# Shaping a helical minibinder against a small heat shock protein domain

How can two helices grip a site where greasy side chains lie among charged ones? Covering hydrophobic surface favors binding, but taking water away from a charge without supplying a partner is costly. That is the problem posed by our target, an SHSP domain-containing protein from an Acidobacteriota bacterium.

Target sequence: MECTKMTERVPIRKPTSIFDQLREMQDRVTQRAYEISEQNGGASGSDLENWTRAERELVWKPAFELSEKDGQFQLEAAIAGVEAKDIHVEVTAEDIVLTADTQHRHSERKGMVHYCEFVTGKMFRSIHLPKKIDPDKVKAEFKNGLLRLTAEIAEEARTKKRKRQAA

Starting binder, 70 residues: MKRLRRKLRRALSRKIFRMFLKEFREFFDELEREGYSDEEKMRLSLKFLREMEKMKDKALEFLAEIEKEQ

Every structure and every shift in binding here comes from computation, not experiment. Each variant adds its mutations to the best design so far and is compared with it. Mutated residues always belong to the binder, and the partners they touch to the target.

## Phenylalanine 17 to tryptophan, phenylalanine 20 to tyrosine, phenylalanine 24 to valine

All three first-helix rings touch target Trp51, and Phe20 also meets Leu48. What happens when they are reshaped?

Result: Predicted affinity is lower. Trp17 keeps its partners, but Tyr20 loses Leu48 and Val24 loses Trp51, which together may loosen the cluster.

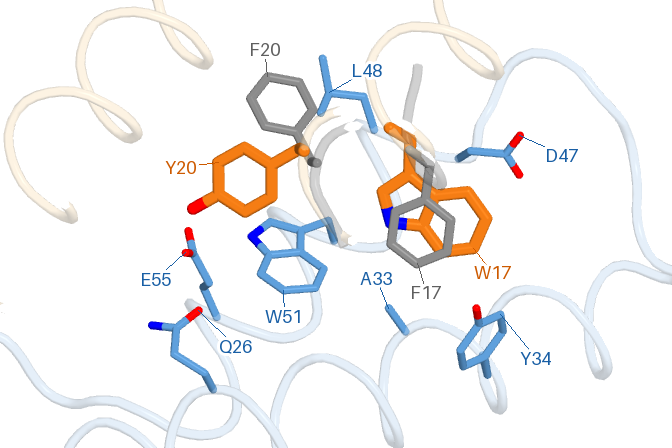
Phenylalanine 17 to tryptophan and phenylalanine 20 to tyrosine near Trp51, with old side chains gray, new ones orange and target residues blue. In every panel, a dashed line is a polar contact in that particular model; the description keeps to bonds found in a majority of the models.

## Aspartate 38 to serine, arginine 43 to tyrosine, alanine 59 to arginine

On the second helix, Asp38 rests against target Pro15 and Thr16, Arg43 grazes Glu94 and Asp95, and Ala59 brushes Leu48. Do such modest contacts matter?

Result: The variant ranks far worse and cannot be placed reliably on the target, leaving the cause unclear.

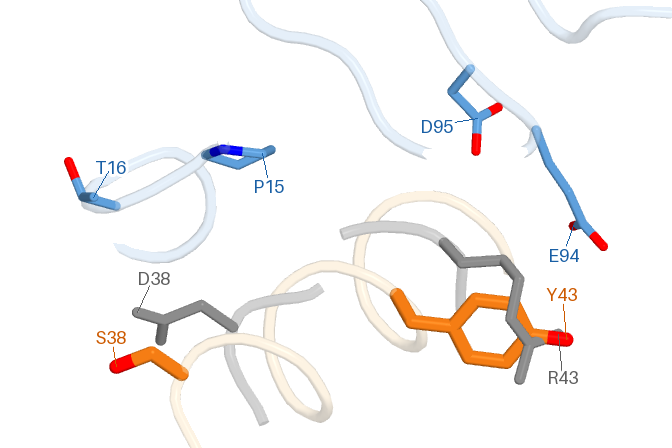
Aspartate 38 to serine and arginine 43 to tyrosine, with target Pro15 and Glu94.

## Phenylalanine 17 to methionine, phenylalanine 20 to aspartate, leucine 49 to glutamate

Phe17 and Phe20 share target Trp51, while Leu49 covers Leu22. How will a flexible chain and two acids fare?

Result: Predicted affinity is far lower, and no dependable binding mode emerges. Carboxylates probably suit these hydrophobic partners poorly.

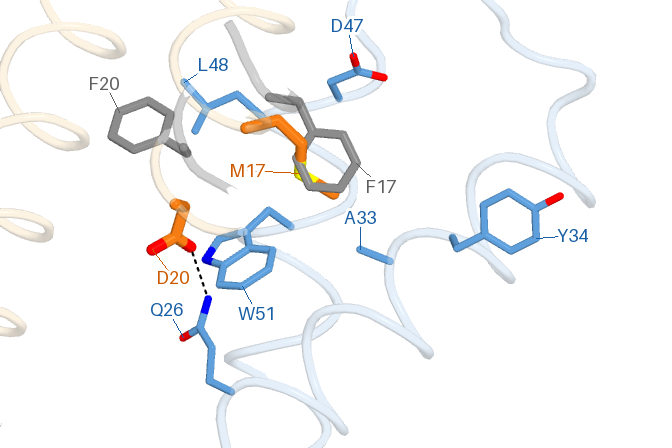
Phenylalanine 17 to methionine and phenylalanine 20 to aspartate, with target Leu48 and Trp51.

## Phenylalanine 24 to methionine, glutamate 39 to serine, lysine 56 to asparagine

Phe24 touches target Gln26 and Trp51, Glu39 meets Pro15 and Thr92, and Lys56 pairs with Glu55. What do smaller, neutral replacements bring?

Result: A weaker binder is expected. Asn56 hydrogen-bonds to Thr52, perhaps too little to repay the lost salt bridge and Ser39's fainter contacts.

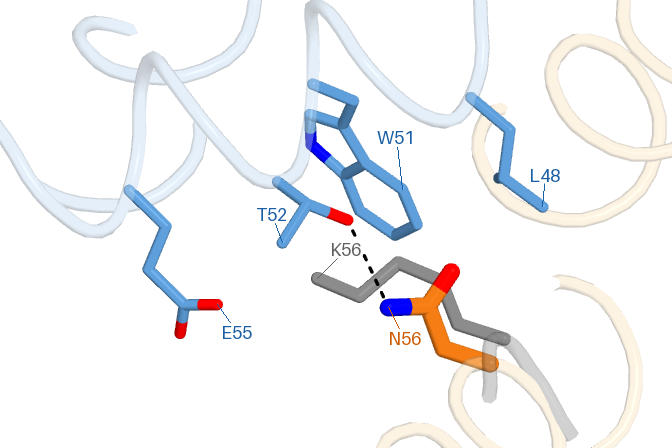
Lysine 56 to asparagine, with target Thr52 and Glu55.

## Phenylalanine 24 to histidine, leucine 49 to tyrosine, leucine 60 to alanine

Phe24 lies against target Gln26, Leu49 against Leu22, and Leu60 against Leu48. What follows from redistributing their bulk?

Result: This ranks worse, although His24 hydrogen-bonds to Gln26 and Tyr49 adds Met25, Phe124 and Ser126. Ala60 scarcely reaches Leu48, which may outweigh those gains.

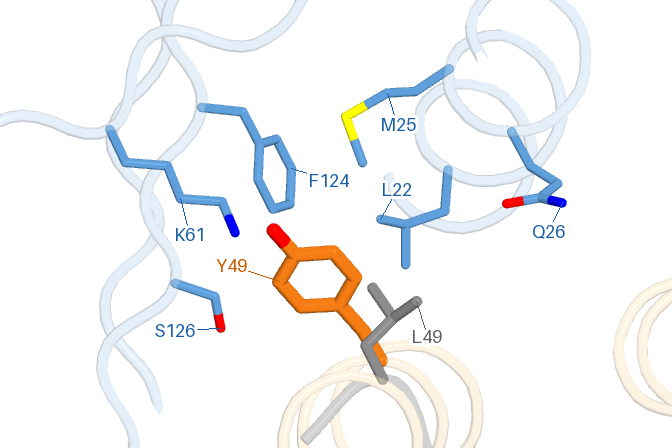
Leucine 49 to tyrosine, with target Leu22, Met25 and Phe124.

## Arginine 3 to alanine, leucine 21 to valine, lysine 56 to arginine

Arg3 has no lasting partner, Leu21 touches target Thr30, and Lys56 meets Trp51 and Glu55. Will these swaps register?

Result: Predicted affinity is higher, and all three mutations carry forward. Val21 keeps Thr30, while Arg56 keeps both partners and adds Leu48. Its broad guanidinium group may suit this aromatic and acidic patch, though its contribution is not isolated.

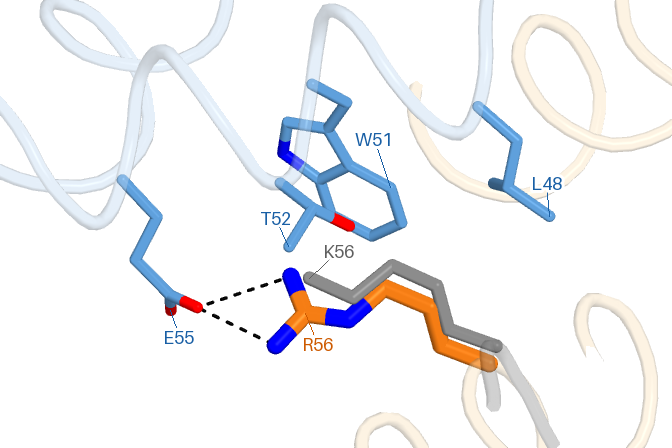
Lysine 56 to arginine, with target Leu48, Trp51 and Glu55.

## Phenylalanine 17 to lysine, phenylalanine 20 to glutamate, valine 21 to tyrosine, phenylalanine 24 to tyrosine

Phe17 now nestles among target Ala33, Tyr34, Asp47, Leu48 and Trp51. Phe20 and Phe24 also touch Trp51, and Val21 touches Thr30. What if this face turns polar?

Result: It ranks far worse. Lys17 forms a salt bridge with Asp47 but abandons its other partners, suggesting that an ion pair cannot replace the ring's packing.

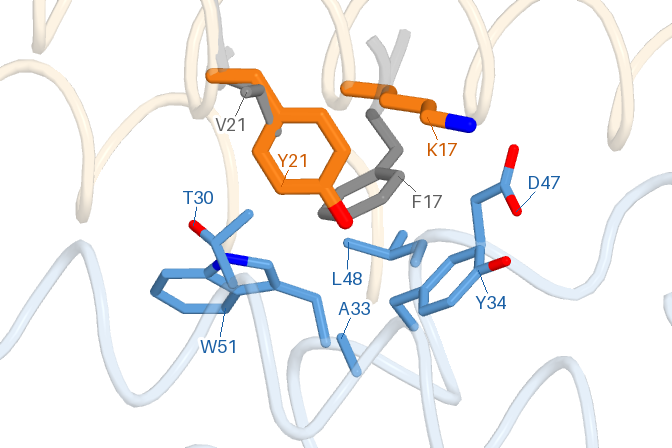
Phenylalanine 17 to lysine and valine 21 to tyrosine, with target Thr30 and Asp47.

## Phenylalanine 17 to tyrosine, phenylalanine 20 to tyrosine, arginine 56 to lysine

All three residues contact target Leu48 and Trp51. How much difference can close chemical relatives make?

Result: A far weaker binder is expected. All three lose Leu48, and Tyr17 also leaves Ala33 and Tyr34, possibly because its hydroxyl fits poorly.

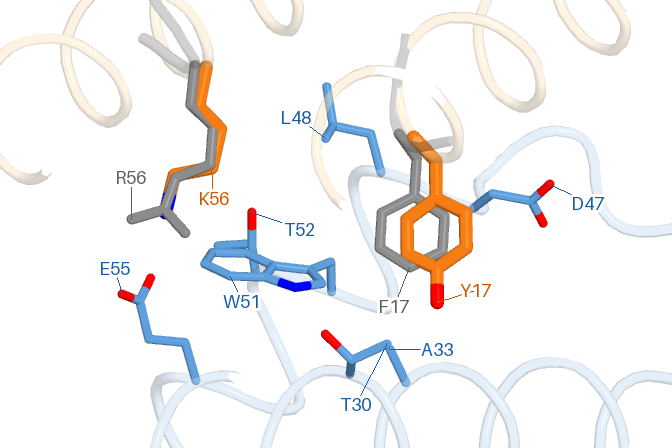
Phenylalanine 17 to tyrosine and arginine 56 to lysine, with target Leu48 and Trp51.

## Phenylalanine 24 to aspartate, leucine 31 to alanine, glutamate 39 to phenylalanine

Phe24 meets target Gln26 and Trp51, Leu31 meets Phe19, and Glu39 meets Pro15 and Thr92. What if ring and acid trade places?

Result: The ranking is about the same, and nothing is adopted. Ala31 retains Phe19 and Phe39 retains Thr92. Asp24 loses Trp51, but its hydrogen bond to Gln26 may compensate.

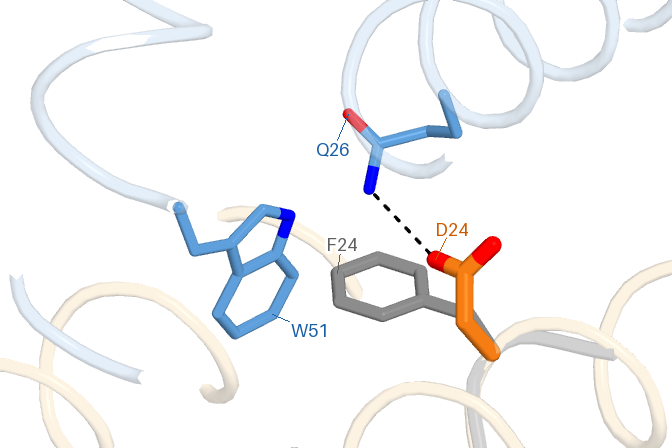
Phenylalanine 24 to aspartate, with target Gln26 and Trp51.

## Phenylalanine 17 to tyrosine, phenylalanine 24 to valine, methionine 42 to valine, serine 45 to phenylalanine

Both rings touch target Trp51, Met42 spans Pro15, Ile18, Thr92 and Val97, and Ser45 skims Phe19 and Leu22. How does shifting bulk toward position 45 play out?

Result: Predicted affinity is far lower. Phe45 engages Phe19 and Leu22, but losses elsewhere probably dominate: Tyr17 again leaves Ala33 and Tyr34, and Val24 has no stable partner.

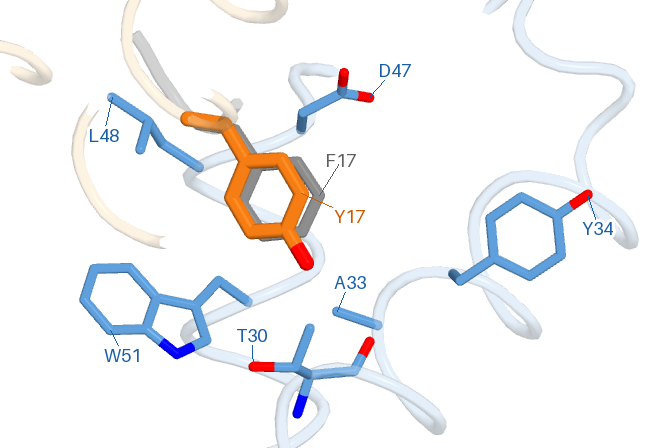
Phenylalanine 17 to tyrosine, with target Ala33, Tyr34 and Trp51.

## Arginine 9 to leucine, leucine 46 to arginine, arginine 56 to histidine

Arg9 pairs with target Glu49 and Arg56 with Glu55, while Leu46 lies on Asp95 and Val97. What does relocating positive charge do?

Result: The variant ranks far worse, with no trustworthy model of the complex. Removing two salt-bridging arginines could contribute.

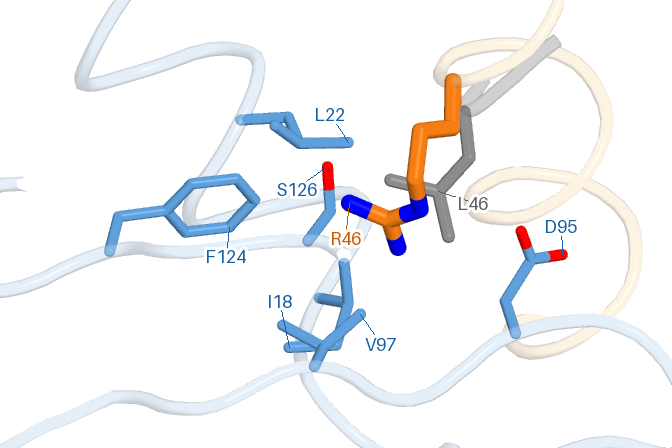
Leucine 46 to arginine, overlaid on the earlier design's pose near target Asp95 and Val97.

## Alanine 3 to lysine, valine 21 to proline, lysine 22 to arginine, arginine 56 to lysine

Ala3 and Lys22 lack steady partners, Val21 touches target Thr30, and Arg56 meets Leu48, Trp51 and Glu55. What would you expect?

Result: Predicted binding is far weaker, which the largely preserved contacts do not explain. Proline lacks a backbone amide hydrogen and may destabilize the first helix.

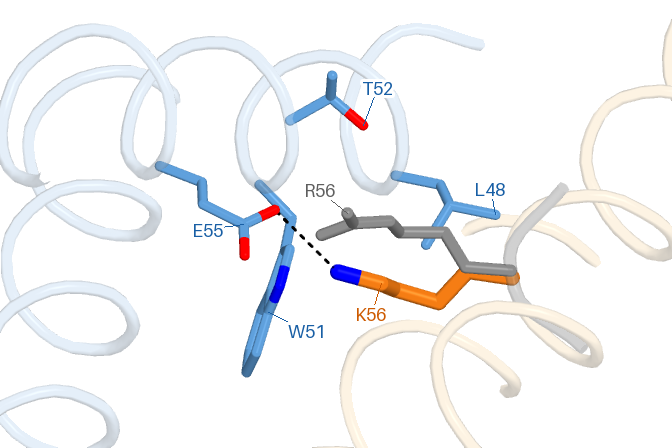
Arginine 56 to lysine, with target Trp51 and Glu55.

## Arginine 43 to histidine, leucine 46 to arginine, arginine 50 to leucine

Arg43 grazes target Glu94, Leu46 covers Asp95 and Val97, and Arg50 pairs with Asp95 beside His128. Can these roles be exchanged?

Result: This ranks worse. His43 hydrogen-bonds to both acids and Arg46 takes over the salt bridge, but Arg46 leaves Val97 and Leu50 finds no partner. The lost packing may be responsible.

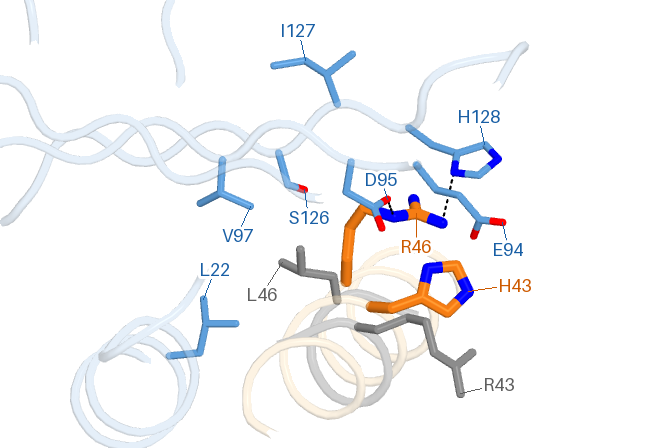
Leucine 46 to arginine and arginine 43 to histidine, with target Glu94, Asp95 and His128.

## Phenylalanine 20 to tyrosine, phenylalanine 24 to isoleucine, arginine 33 to alanine, methionine 42 to alanine

Both rings meet target Trp51, Arg33 has no regular partner, and Met42 touches Pro15, Ile18, Thr92 and Val97. Where does trimming lead?

Result: A stronger binder is expected, and all four mutations are kept. Tyr20 retains only Trp51, Ile24 only Gln26, and Ala42 Pro15 and Ile18. Binder Leu46 gains target Ile18 and Leu22, so smaller side chains may let the helices settle differently, though no single mutation can be credited.

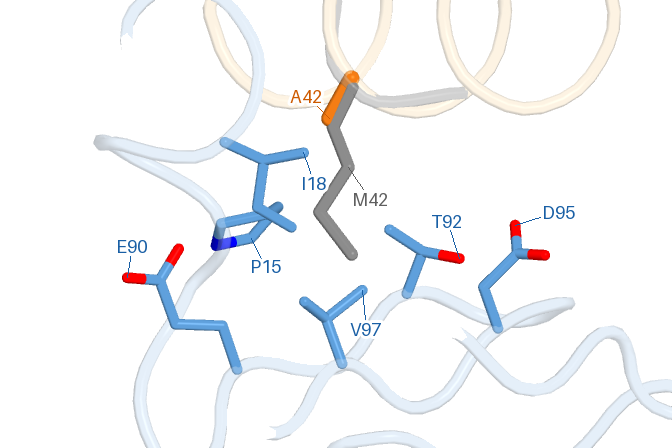
Methionine 42 to alanine, with target Pro15, Ile18 and Val97.

## Arginine 10 to leucine, phenylalanine 28 to aspartate, glutamate 32 to methionine

Arg10 hydrogen-bonds to the backbone of target Ala43, Phe28 covers Phe19, Leu22 and Arg23, and Glu32 pairs with Arg23. What if charged and greasy characters switch?

Result: Predicted affinity is lower. The hydrogen bond and salt bridge vanish, while Asp28 loses Leu22 and sits near target Asp27, which probably repels it.

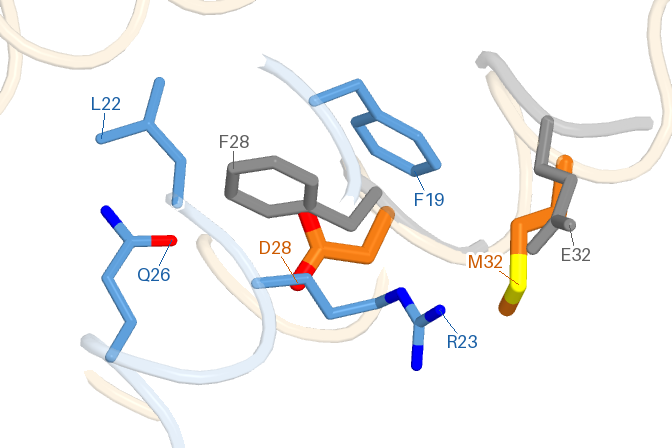
Phenylalanine 28 to aspartate and glutamate 32 to methionine, with target Phe19 and Arg23.

## Leucine 31 to phenylalanine, lysine 41 to glutamate, leucine 49 to arginine, leucine 60 to phenylalanine

Leu31 and Lys41 touch target Phe19, Leu49 meets Leu22 and Gln26, and Leu60 meets Leu48 and Glu49. How are new rings and charges received?

Result: The variant ranks worse. Arg49 pairs with Glu55 but approaches the like charge of target Lys61, and binder Glu32 loses its salt bridge. Either change could hurt.

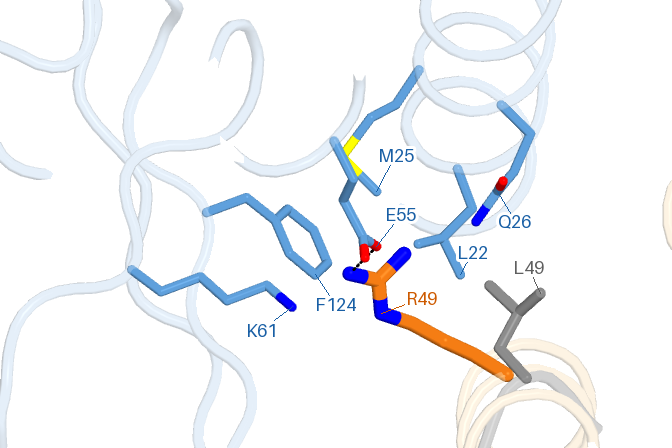
Leucine 49 to arginine, with target Leu22, Glu55 and Lys61.

## Phenylalanine 17 to tyrosine, alanine 42 to glycine, arginine 43 to leucine

Phe17 occupies its niche beside target Tyr34, Ala42 touches Pro15 and Ile18, and Arg43 touches Glu94. What comes of a hydroxyl plus further trimming?

Result: Expected binding is weaker. Leu43 finds Thr92, but Tyr17 loses Ala33 and Tyr34, and Gly42 hardly reaches the target. Glycine may also loosen the helix.

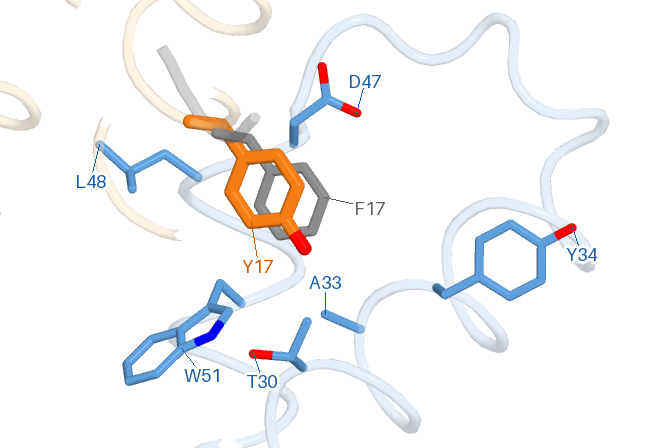
Phenylalanine 17 to tyrosine, with target Tyr34, Asp47 and Trp51.

## Phenylalanine 17 to methionine, leucine 31 to methionine, arginine 56 to asparagine

Phe17 reaches from target Ala33 to Trp51, Leu31 touches Phe19, and Arg56 contacts Leu48, Trp51, Thr52 and Glu55. How do two methionines and an amide compare?

Result: Predicted affinity is lower. Met17 loses only Ala33 and Met31 keeps Phe19, but Asn56 offers just a hydrogen bond to Thr52, plausibly the greater cost.

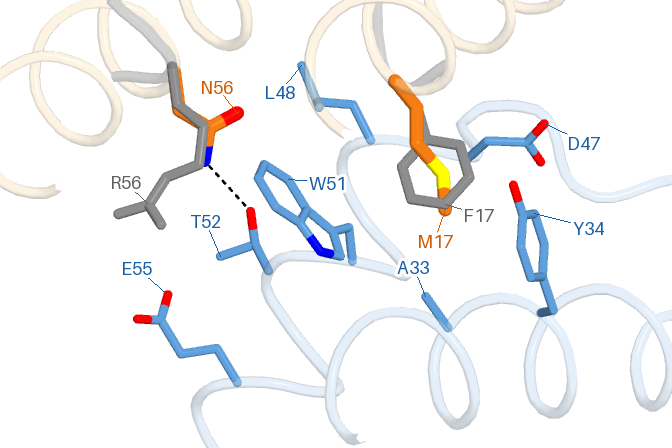
Phenylalanine 17 to methionine and arginine 56 to asparagine, with target Trp51 and Thr52.

## Tyrosine 20 to phenylalanine, isoleucine 24 to valine, glutamate 32 to glutamine, arginine 56 to lysine

Tyr20 touches target Trp51, Ile24 touches Gln26, Glu32 pairs with Arg23, and Arg56 with Glu55. Do four conservative swaps tip the balance?

Result: Predicted affinity is essentially unchanged, so the best design so far stands. Phe20 regains Leu48, perhaps offsetting the salt bridge lost at position 32 and Lys56's narrower packing.

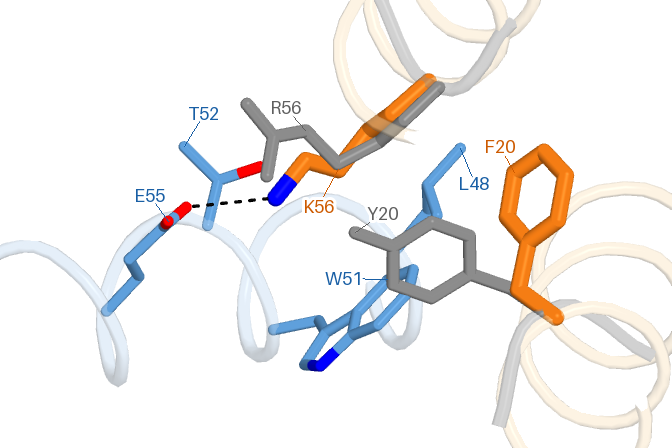
Arginine 56 to lysine and tyrosine 20 to phenylalanine, with target Leu48 and Trp51.

## What does this target want?

The best design overall ranks better than the start. It combines Ala3, Val21 and Arg56 from one variant with Tyr20, Ile24, Ala33 and Ala42 from another.

Final binder: MKALRRKLRRALSRKIFRMYVKEIREFFDELEAEGYSDEEKARLSLKFLREMEKMRDKALEFLAEIEKEQ

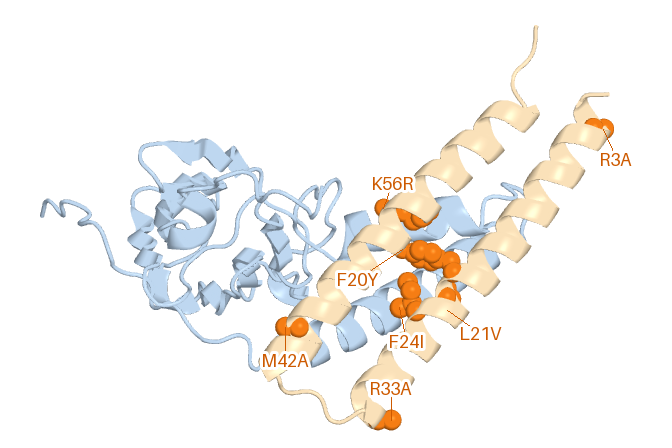
The final complex, with the target pale blue, the binder pale orange and side chains that differ from the start as orange spheres.

Because mutations always came in groups, lessons about single positions are inferences. The predictions favor phenylalanine at binder position 17, against target Tyr34 and Trp51: every variant replacing it ranks worse. They also favor hydrophobic side chains at 28, 46 and 49 around target Leu22, leucine at 60 against Leu48, and phenylalanine or tyrosine at 20. Position 24 is more forgiving, and alanine suffices at 42.

Around this core, the predictions favor charges with partners: arginine, or in some settings lysine, at 56 for target Glu55, Arg50 for Asp95, and Glu32 for Arg23. They disfavor acids at 20 and 28, charges at 17, 46 and 49, and proline or glycine within the helices.